User: I have a nanobody against the divalent-cation tolerance protein CutA.
Target: MSDSNHDFCVVLTTTNDDENKHAIIKALLSKQLAACIQEIPMTSHYVWQEEVCHDSETLLVIKSKKSLYTLVEESIRELHNYEVPQIVQLDIAAGFQPYLSWIAANTLETQKH
Starting design: QVQLVESGGGLAKPGGSLRLSCVATGTIRKIYIMGWYRQAPGKDRELVAEIPRGGSTKYADSVKGRFTISRDDAKNAVYLQMSDLKSEDTAVYYCNIRLALLFPGDRSKNNYWGQGTRVTVSS
How does it sit?

Expert: The structures and binding outcomes here are all predictions, with no measurements behind them. Numbering runs sequentially along each chain, not by an antibody scheme.

The binder's CDR3 lies along the target's Asn81 to Val84 loop, pairing backbone to backbone through Leu101 and Leu102. Its Arg107 reaches the target's strands at Tyr46, Trp48 and Asp55. In CDR1, Lys30 hydrogen-bonds to the backbone of target Arg77, His80 and Tyr82, while Tyr32 sits against target Asp17, Asn20 and Asn81.

User: The first round combines R29Y, Y32F and S108L. Binder Tyr32 hydrogen-bonds to target Asp17 and the Asn20 backbone; Arg29 and Ser108 graze target Glu83 and Trp48, respectively. How does this stack up against the start?

Expert: Far behind in predicted binding, with no reliable pose. Phenylalanine lacks tyrosine's hydrogen-bonding hydroxyl, a plausible cause, though the other edits could share the blame.

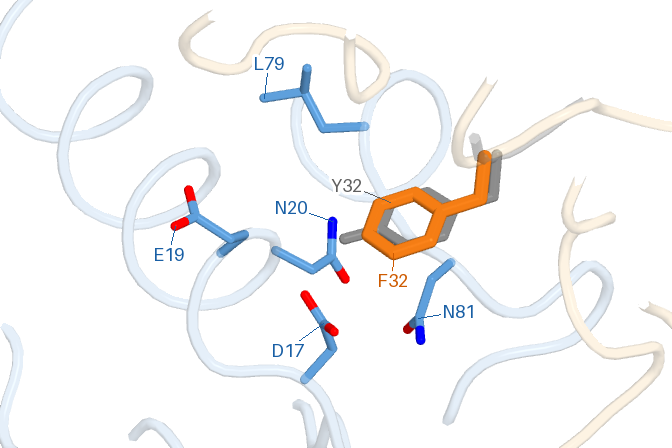
Y32F near target Asp17, Asn20 and Asn81, with the old side chain gray, the new one orange and the target's residues blue. Only one of the repeated predictions is pictured each time, with dashes for its possible hydrogen bonds; the text goes by what most predictions agree on, which may be fewer bonds.

User: Next come Y32W, P104F and R107G. Besides Tyr32, these replace Pro104, which rests on target Tyr82, and Arg107, which forms a salt bridge with target Asp55. Do they hurt binding?

Expert: Yes, predicted binding suffers, and the placement becomes uncertain. Glycine cannot keep the salt bridge and the larger rings may fit poorly, but these effects can't be separated.

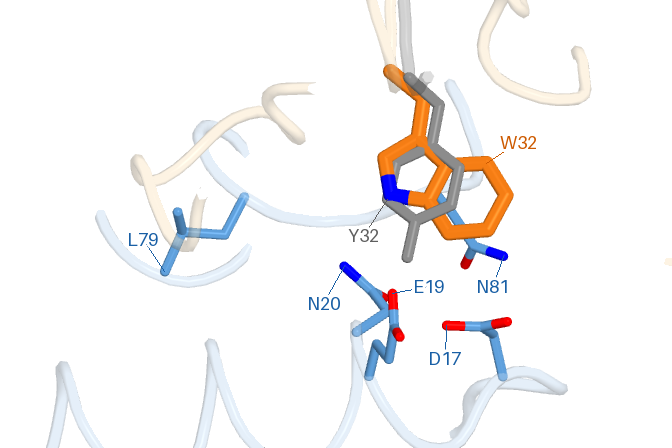
Y32W beside target Asp17, Asn20 and Asn81.

User: Is Y32N with L101V and G105D a downgrade? Tyr32 lies against target Asp17, Leu101 pairs with the backbone of target Asn81 and Glu83, and Gly105 skims target Tyr46, Trp48 and Asp55.

Expert: Yes, a large predicted downgrade, without a trustworthy pose. Losing the tyrosine ring, branching next to the paired backbone or putting an acid near Asp55 could each contribute.

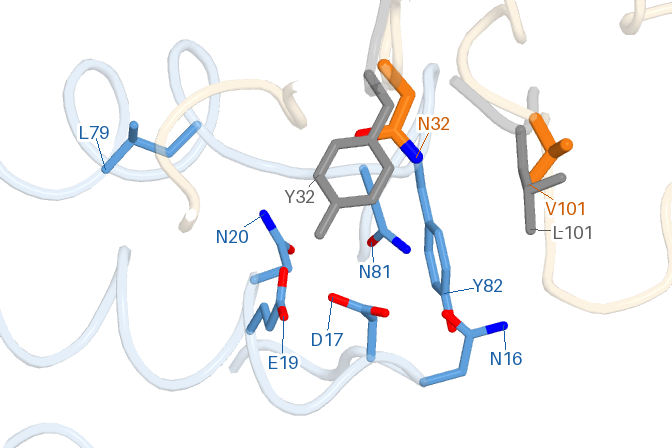
Y32N and L101V with target Asn16, Asp17, Asn20, Asn81 and Tyr82.

User: Would R53L, P104R and R107L be worth keeping? In CDR2, Arg53 brushes target Glu78 and Leu79. Pro104 touches target Tyr82, and Arg107 engages target Tyr46, Trp48 and Asp55.

Expert: Not especially; predicted binding barely changes, so the start remains the current lead. Leu107 keeps only the Trp48 packing, and Leu53 stays peripheral. Arg104 lies across target Ser44, Tyr46 and Tyr82 and forms a salt bridge with Glu57, perhaps offsetting the lost one.

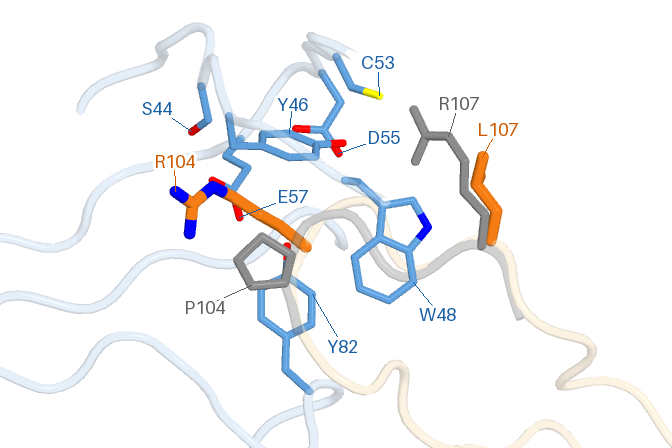
P104R and R107L among target Tyr46, Trp48, Asp55, Glu57 and Tyr82.

User: Binder Leu102 leans on target Glu83 and pairs with the Val84 backbone. Does L102M cost us anything?

Expert: No, it gains predicted binding and becomes the current lead. Met102 makes the same contacts, so they don't explain the gain. Its flexible, unbranched chain may simply settle better against Glu83.

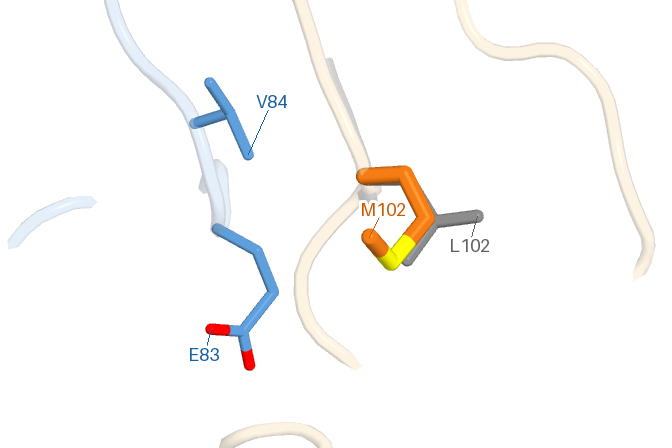
L102M next to target Glu83 and Val84.

User: Ser56 in CDR2 just reaches target Glu19. If the current lead acquires S56L, which way does binding move?

Expert: Downward, by the prediction. Leu56 packs against Ala23 on a target helix, but binder Tyr32 loses its Asp17 packing and its bond to the Asn20 backbone. The added bulk may nudge the binder out of position.

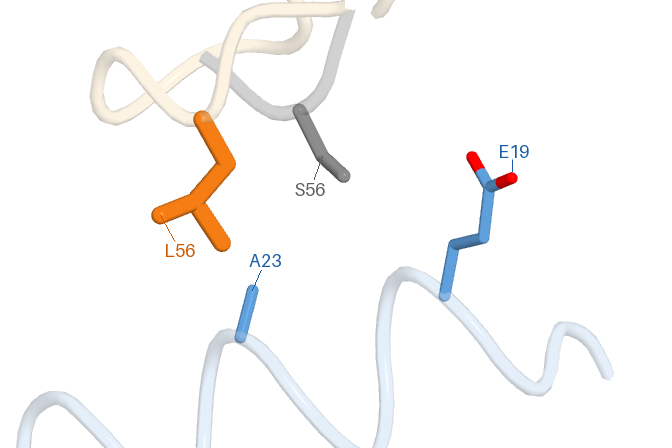
S56L with target Glu19 and Ala23.

User: How does A100N compare with the current lead? Binder Ala100 nestles against target Tyr82 and Glu83.

Expert: It comes out ahead in predicted binding and is carried forward. Asn100 keeps that packing, extends it to Asn81, and hydrogen-bonds to Glu83 and the His80 backbone. Binder Lys30 gives up its bonds to the His80 and Tyr82 backbone, while Arg53 gains bonds to that of Leu79 and His80. A small amide seems well suited to this loop's exposed polar groups.

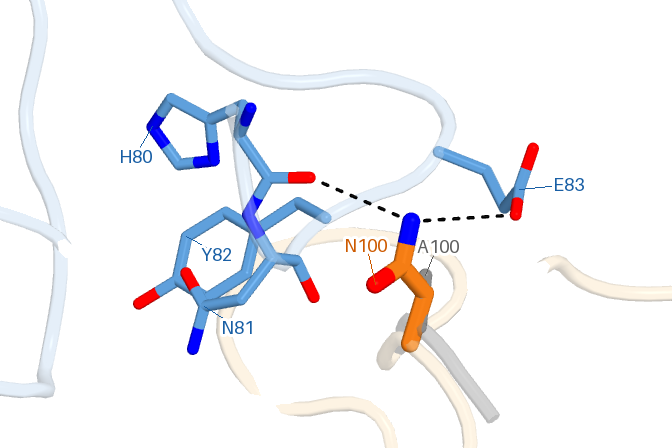
A100N against target His80, Asn81, Tyr82 and Glu83.

User: Before I order P104Y, which replaces the proline resting on target Tyr82, does it hurt binding?

Expert: Yes, predicted binding suffers badly, and no dependable pose emerges. Proline may help shape CDR3, yet arginine was tolerated here alongside other edits. A likelier inference is that a stiff aromatic ring fits poorly where a flexible chain can reach outward.

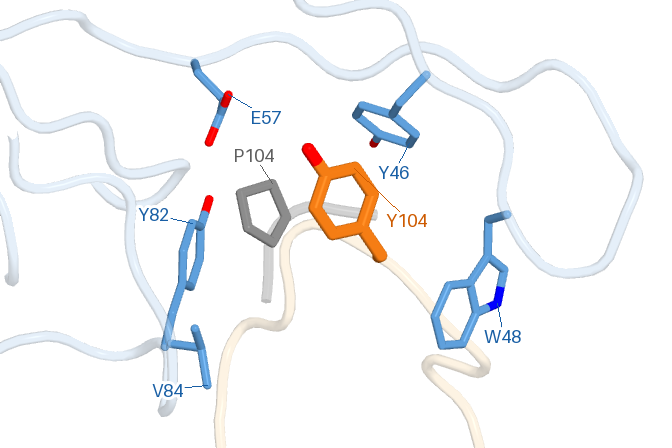
P104Y laid onto the earlier design's pose, near target Tyr46, Trp48 and Tyr82.

User: Should N100A, M102L and F103M together count as a downgrade? Asn100 bonds to target His80 and Glu83, Met102 pairs with target Glu83 and Val84, and Phe103 touches target Trp48.

Expert: Yes, a steep one in the prediction. Ala100 retains only Glu83 packing, Leu102 keeps only the backbone pairing, and Met103 contacts Val84 instead of Trp48. Undoing both earlier gains probably explains much of this, leaving the effect of F103M unclear.

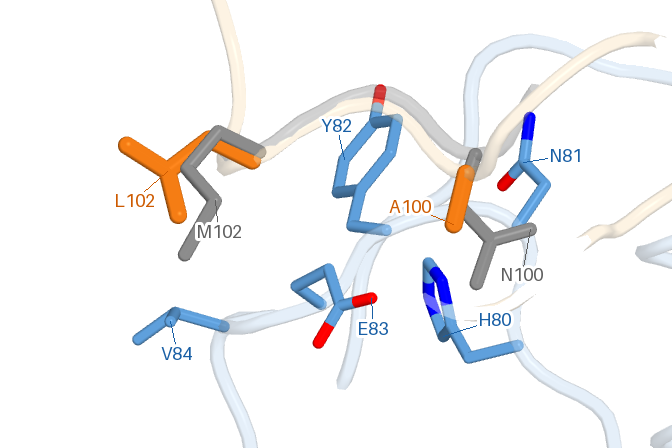
N100A and M102L along the target's His80 to Val84 loop.

User: Pro52 in CDR2 sits against target Glu19. Would P52N be worth adopting?

Expert: No, modelled binding declines. Asn52 hardly reaches Glu19, and binder Arg53 loses its bond to the target's Leu79 backbone. Binder Lys58 gains a salt bridge with Glu19, but binder Glu50 also approaches that acid. Proline's rigidity may help hold CDR2 in place.

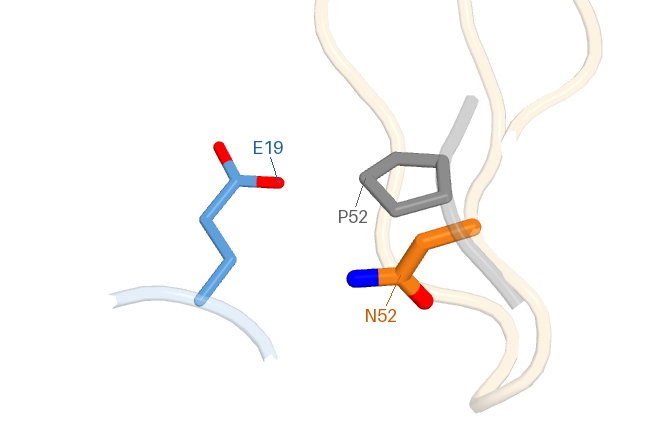
P52N beside target Glu19.

User: Does Y32R alone cost anything? Tyr32 still packs against target Asp17, Asn20 and Asn81, bonding to Asp17 and the Asn20 backbone.

Expert: Yes, predicted binding is lost. Arg32 forms a salt bridge with Asp17 and still touches Asn81, but the Asn20 contacts disappear. Complementary charge apparently cannot replace a ring that both packs and presents a hydroxyl.

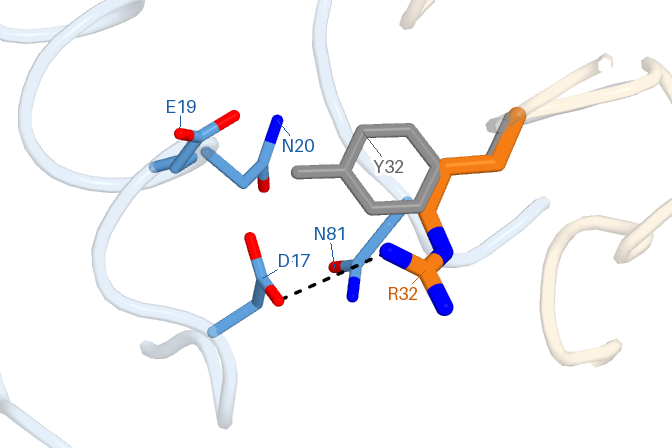
Y32R with target Asp17, Asn20 and Asn81.

User: Binder Leu101 pairs with the backbone of target Asn81 and Glu83 and lies on Tyr82. Where would L101H take binding?

Expert: Probably nowhere; the prediction stays flat and the current lead stands. His101 preserves those contacts and adds a hydrogen bond to target Asn16. The cost of stripping water from polar groups may cancel that bond's benefit.

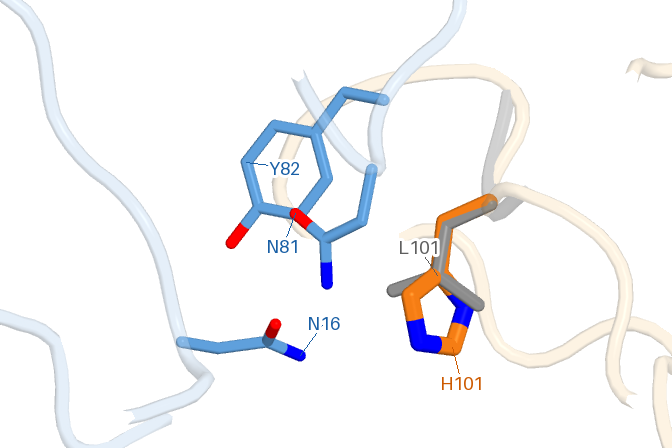
L101H near target Asn16, Asn81 and Tyr82.

User: Gly105 in CDR3 makes only glancing contact with target Tyr46, Trp48 and Asp55. How does G105S stack up?

Expert: Far behind the current lead in predicted binding, with no settled pose. Such faint contacts don't explain it. Glycine allows backbone angles that other residues resist, and CDR3 may need them here.

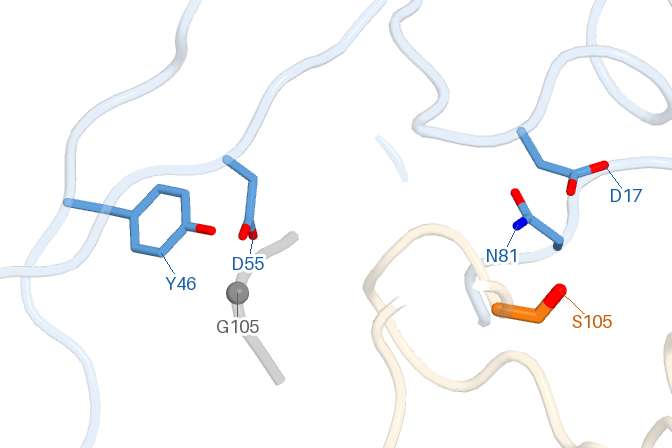
G105S laid onto the earlier design's pose, near target Tyr46 and Asp55.

User: Does K58Y hurt binding? Lys58 in CDR2 only grazes target Glu19.

Expert: No, it is predicted to be essentially neutral, and it isn't kept. Tyr58 makes no lasting target contact, although binder Arg98 picks up a salt bridge with target Asp17. Position 58 seems too peripheral for this swap to matter.

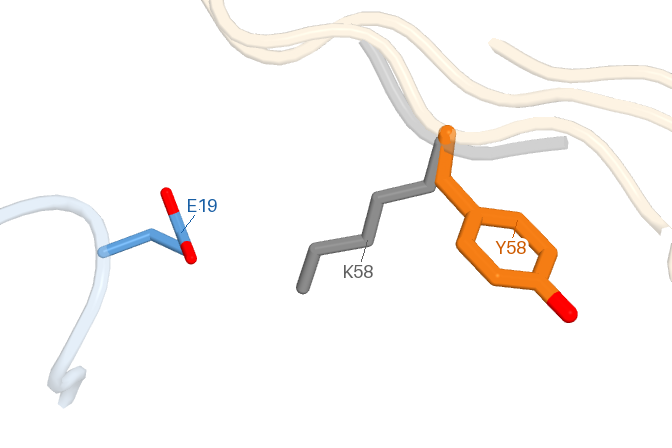
K58Y with target Glu19.

User: Is Y32L with G55R and K58P a downgrade? Tyr32 bonds to target Asp17 and Asn20, while Gly55 and Lys58 both skirt target Glu19.

Expert: Yes, a severe predicted downgrade, with no convincing placement. Leucine offers neither ring nor hydroxyl, and removing a glycine while adding a proline could distort CDR2. No single edit can be blamed.

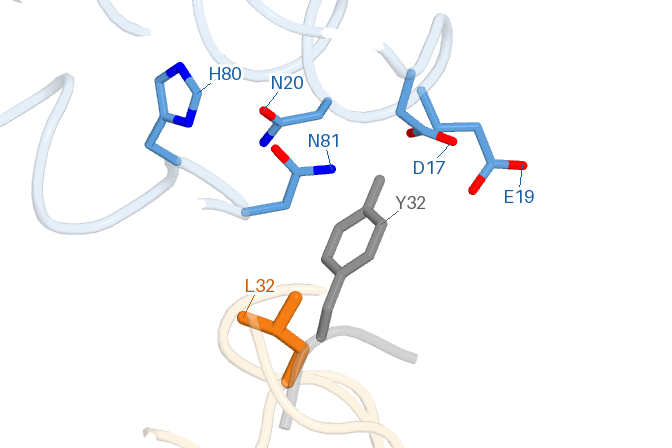
Y32L among target Asp17, Asn20 and Asn81.

User: Would L101Q, K109P and N111S be worth keeping? Leu101 runs along target Asn81 to Glu83; the other two CDR3 residues have no steady target contact.

Expert: Yes, predicted binding improves, and this becomes the current lead. Gln101 keeps the backbone pairing and Tyr82 packing and hydrogen-bonds to target Asn16. Binder Arg98 forms a salt bridge with target Asp17, while Phe103 leaves target Trp48.

Both new bonds also appeared in neutral rounds, so they may not explain the gain. Pro109 and Ser111 stay off the target but could steady CDR3, and the credit belongs to the set.

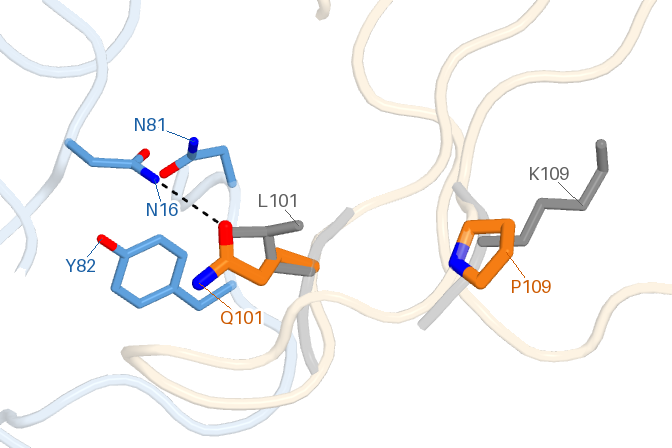
L101Q and K109P, with target Asn16, Asn81 and Tyr82.

User: Do K30H, G54R and G105W cost us anything? Lys30 bonds to the target's Arg77 backbone and, through its own backbone, to Glu83. Gly54 skims target Ala23 and Leu79, and Gly105 skims target Tyr46, Trp48 and Asp55.

Expert: Yes, a great deal of predicted binding is lost. His30 bonds to Glu83 but drops Arg77, Arg54 packs against Leu79, and Trp105 lies on Tyr46 and Trp48. Binder Arg53 also loses its Leu79 bond. Despite the added packing, replacing the glycines may strain the loops, consistent with G105S.

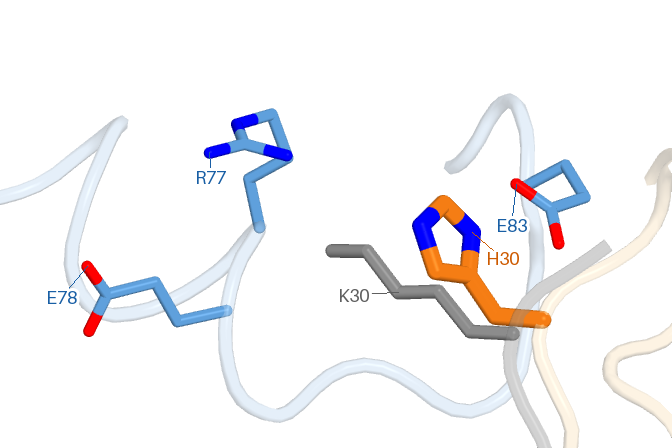
K30H with target Arg77, Glu78 and Glu83.

User: Binder Ser56 sits just within reach of target Glu19. Which direction would S56D move binding?

Expert: Probably neither; computed binding stays flat, so the edit is left out. Asp56 has no persistent target contact. Unlike leucine, a short polar side chain can presumably face the solvent without disturbing the fit.

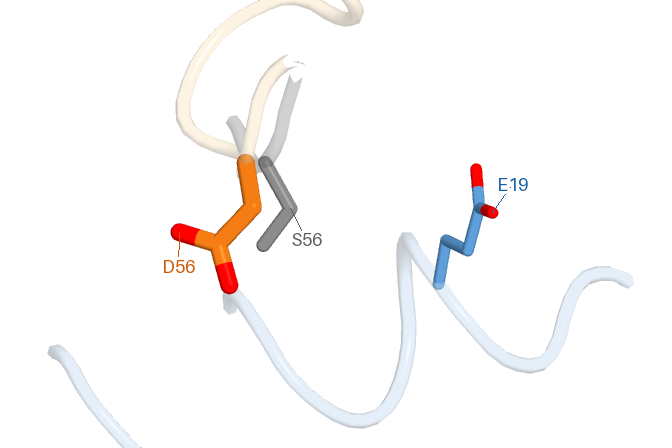
S56D near target Glu19.

User: Which design is best overall, and what does this target want?

Expert: The best carries A100N, L101Q, L102M, K109P and N111S. It is predicted to bind far better than the start, with a confidently modelled interface.
Final design: QVQLVESGGGLAKPGGSLRLSCVATGTIRKIYIMGWYRQAPGKDRELVAEIPRGGSTKYADSVKGRFTISRDDAKNAVYLQMSDLKSEDTAVYYCNIRLNQMFPGDRSPNSYWGQGTRVTVSS

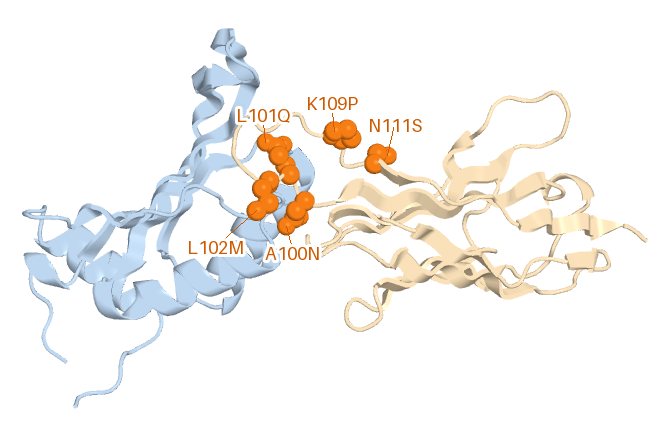
The whole final complex, with the target pale blue, the binder pale orange and the side chains that differ from the start as orange spheres.

The predictions favor a CDR3 that pairs its backbone with the target's Asn81 to Val84 loop. On the binder, that means a small amide at 100 for target His80 and Glu83, and flexible methionine at 102. Glutamine at 101 reaches target Asn16, though it is favored only in company with Pro109 and Ser111.

Around this core, they favor tyrosine at 32 for target Asp17, Asn20 and Asn81. Basic side chains complete the interface: Lys30 and Arg53 bond to the target backbone from Arg77 to His80, while Arg98 and Arg107 meet target Asp17 and Asp55. None of these is tested alone, and Arg53 and Arg107 can be replaced without predicted loss when Arg104 is added.

The predictions argue against replacing Tyr32, Pro52 or Gly105, and against an aromatic ring at 104 or leucine at 56. Extra packing or a new salt bridge is not expected to help if it unsettles the loops and hydrogen bonds already in place.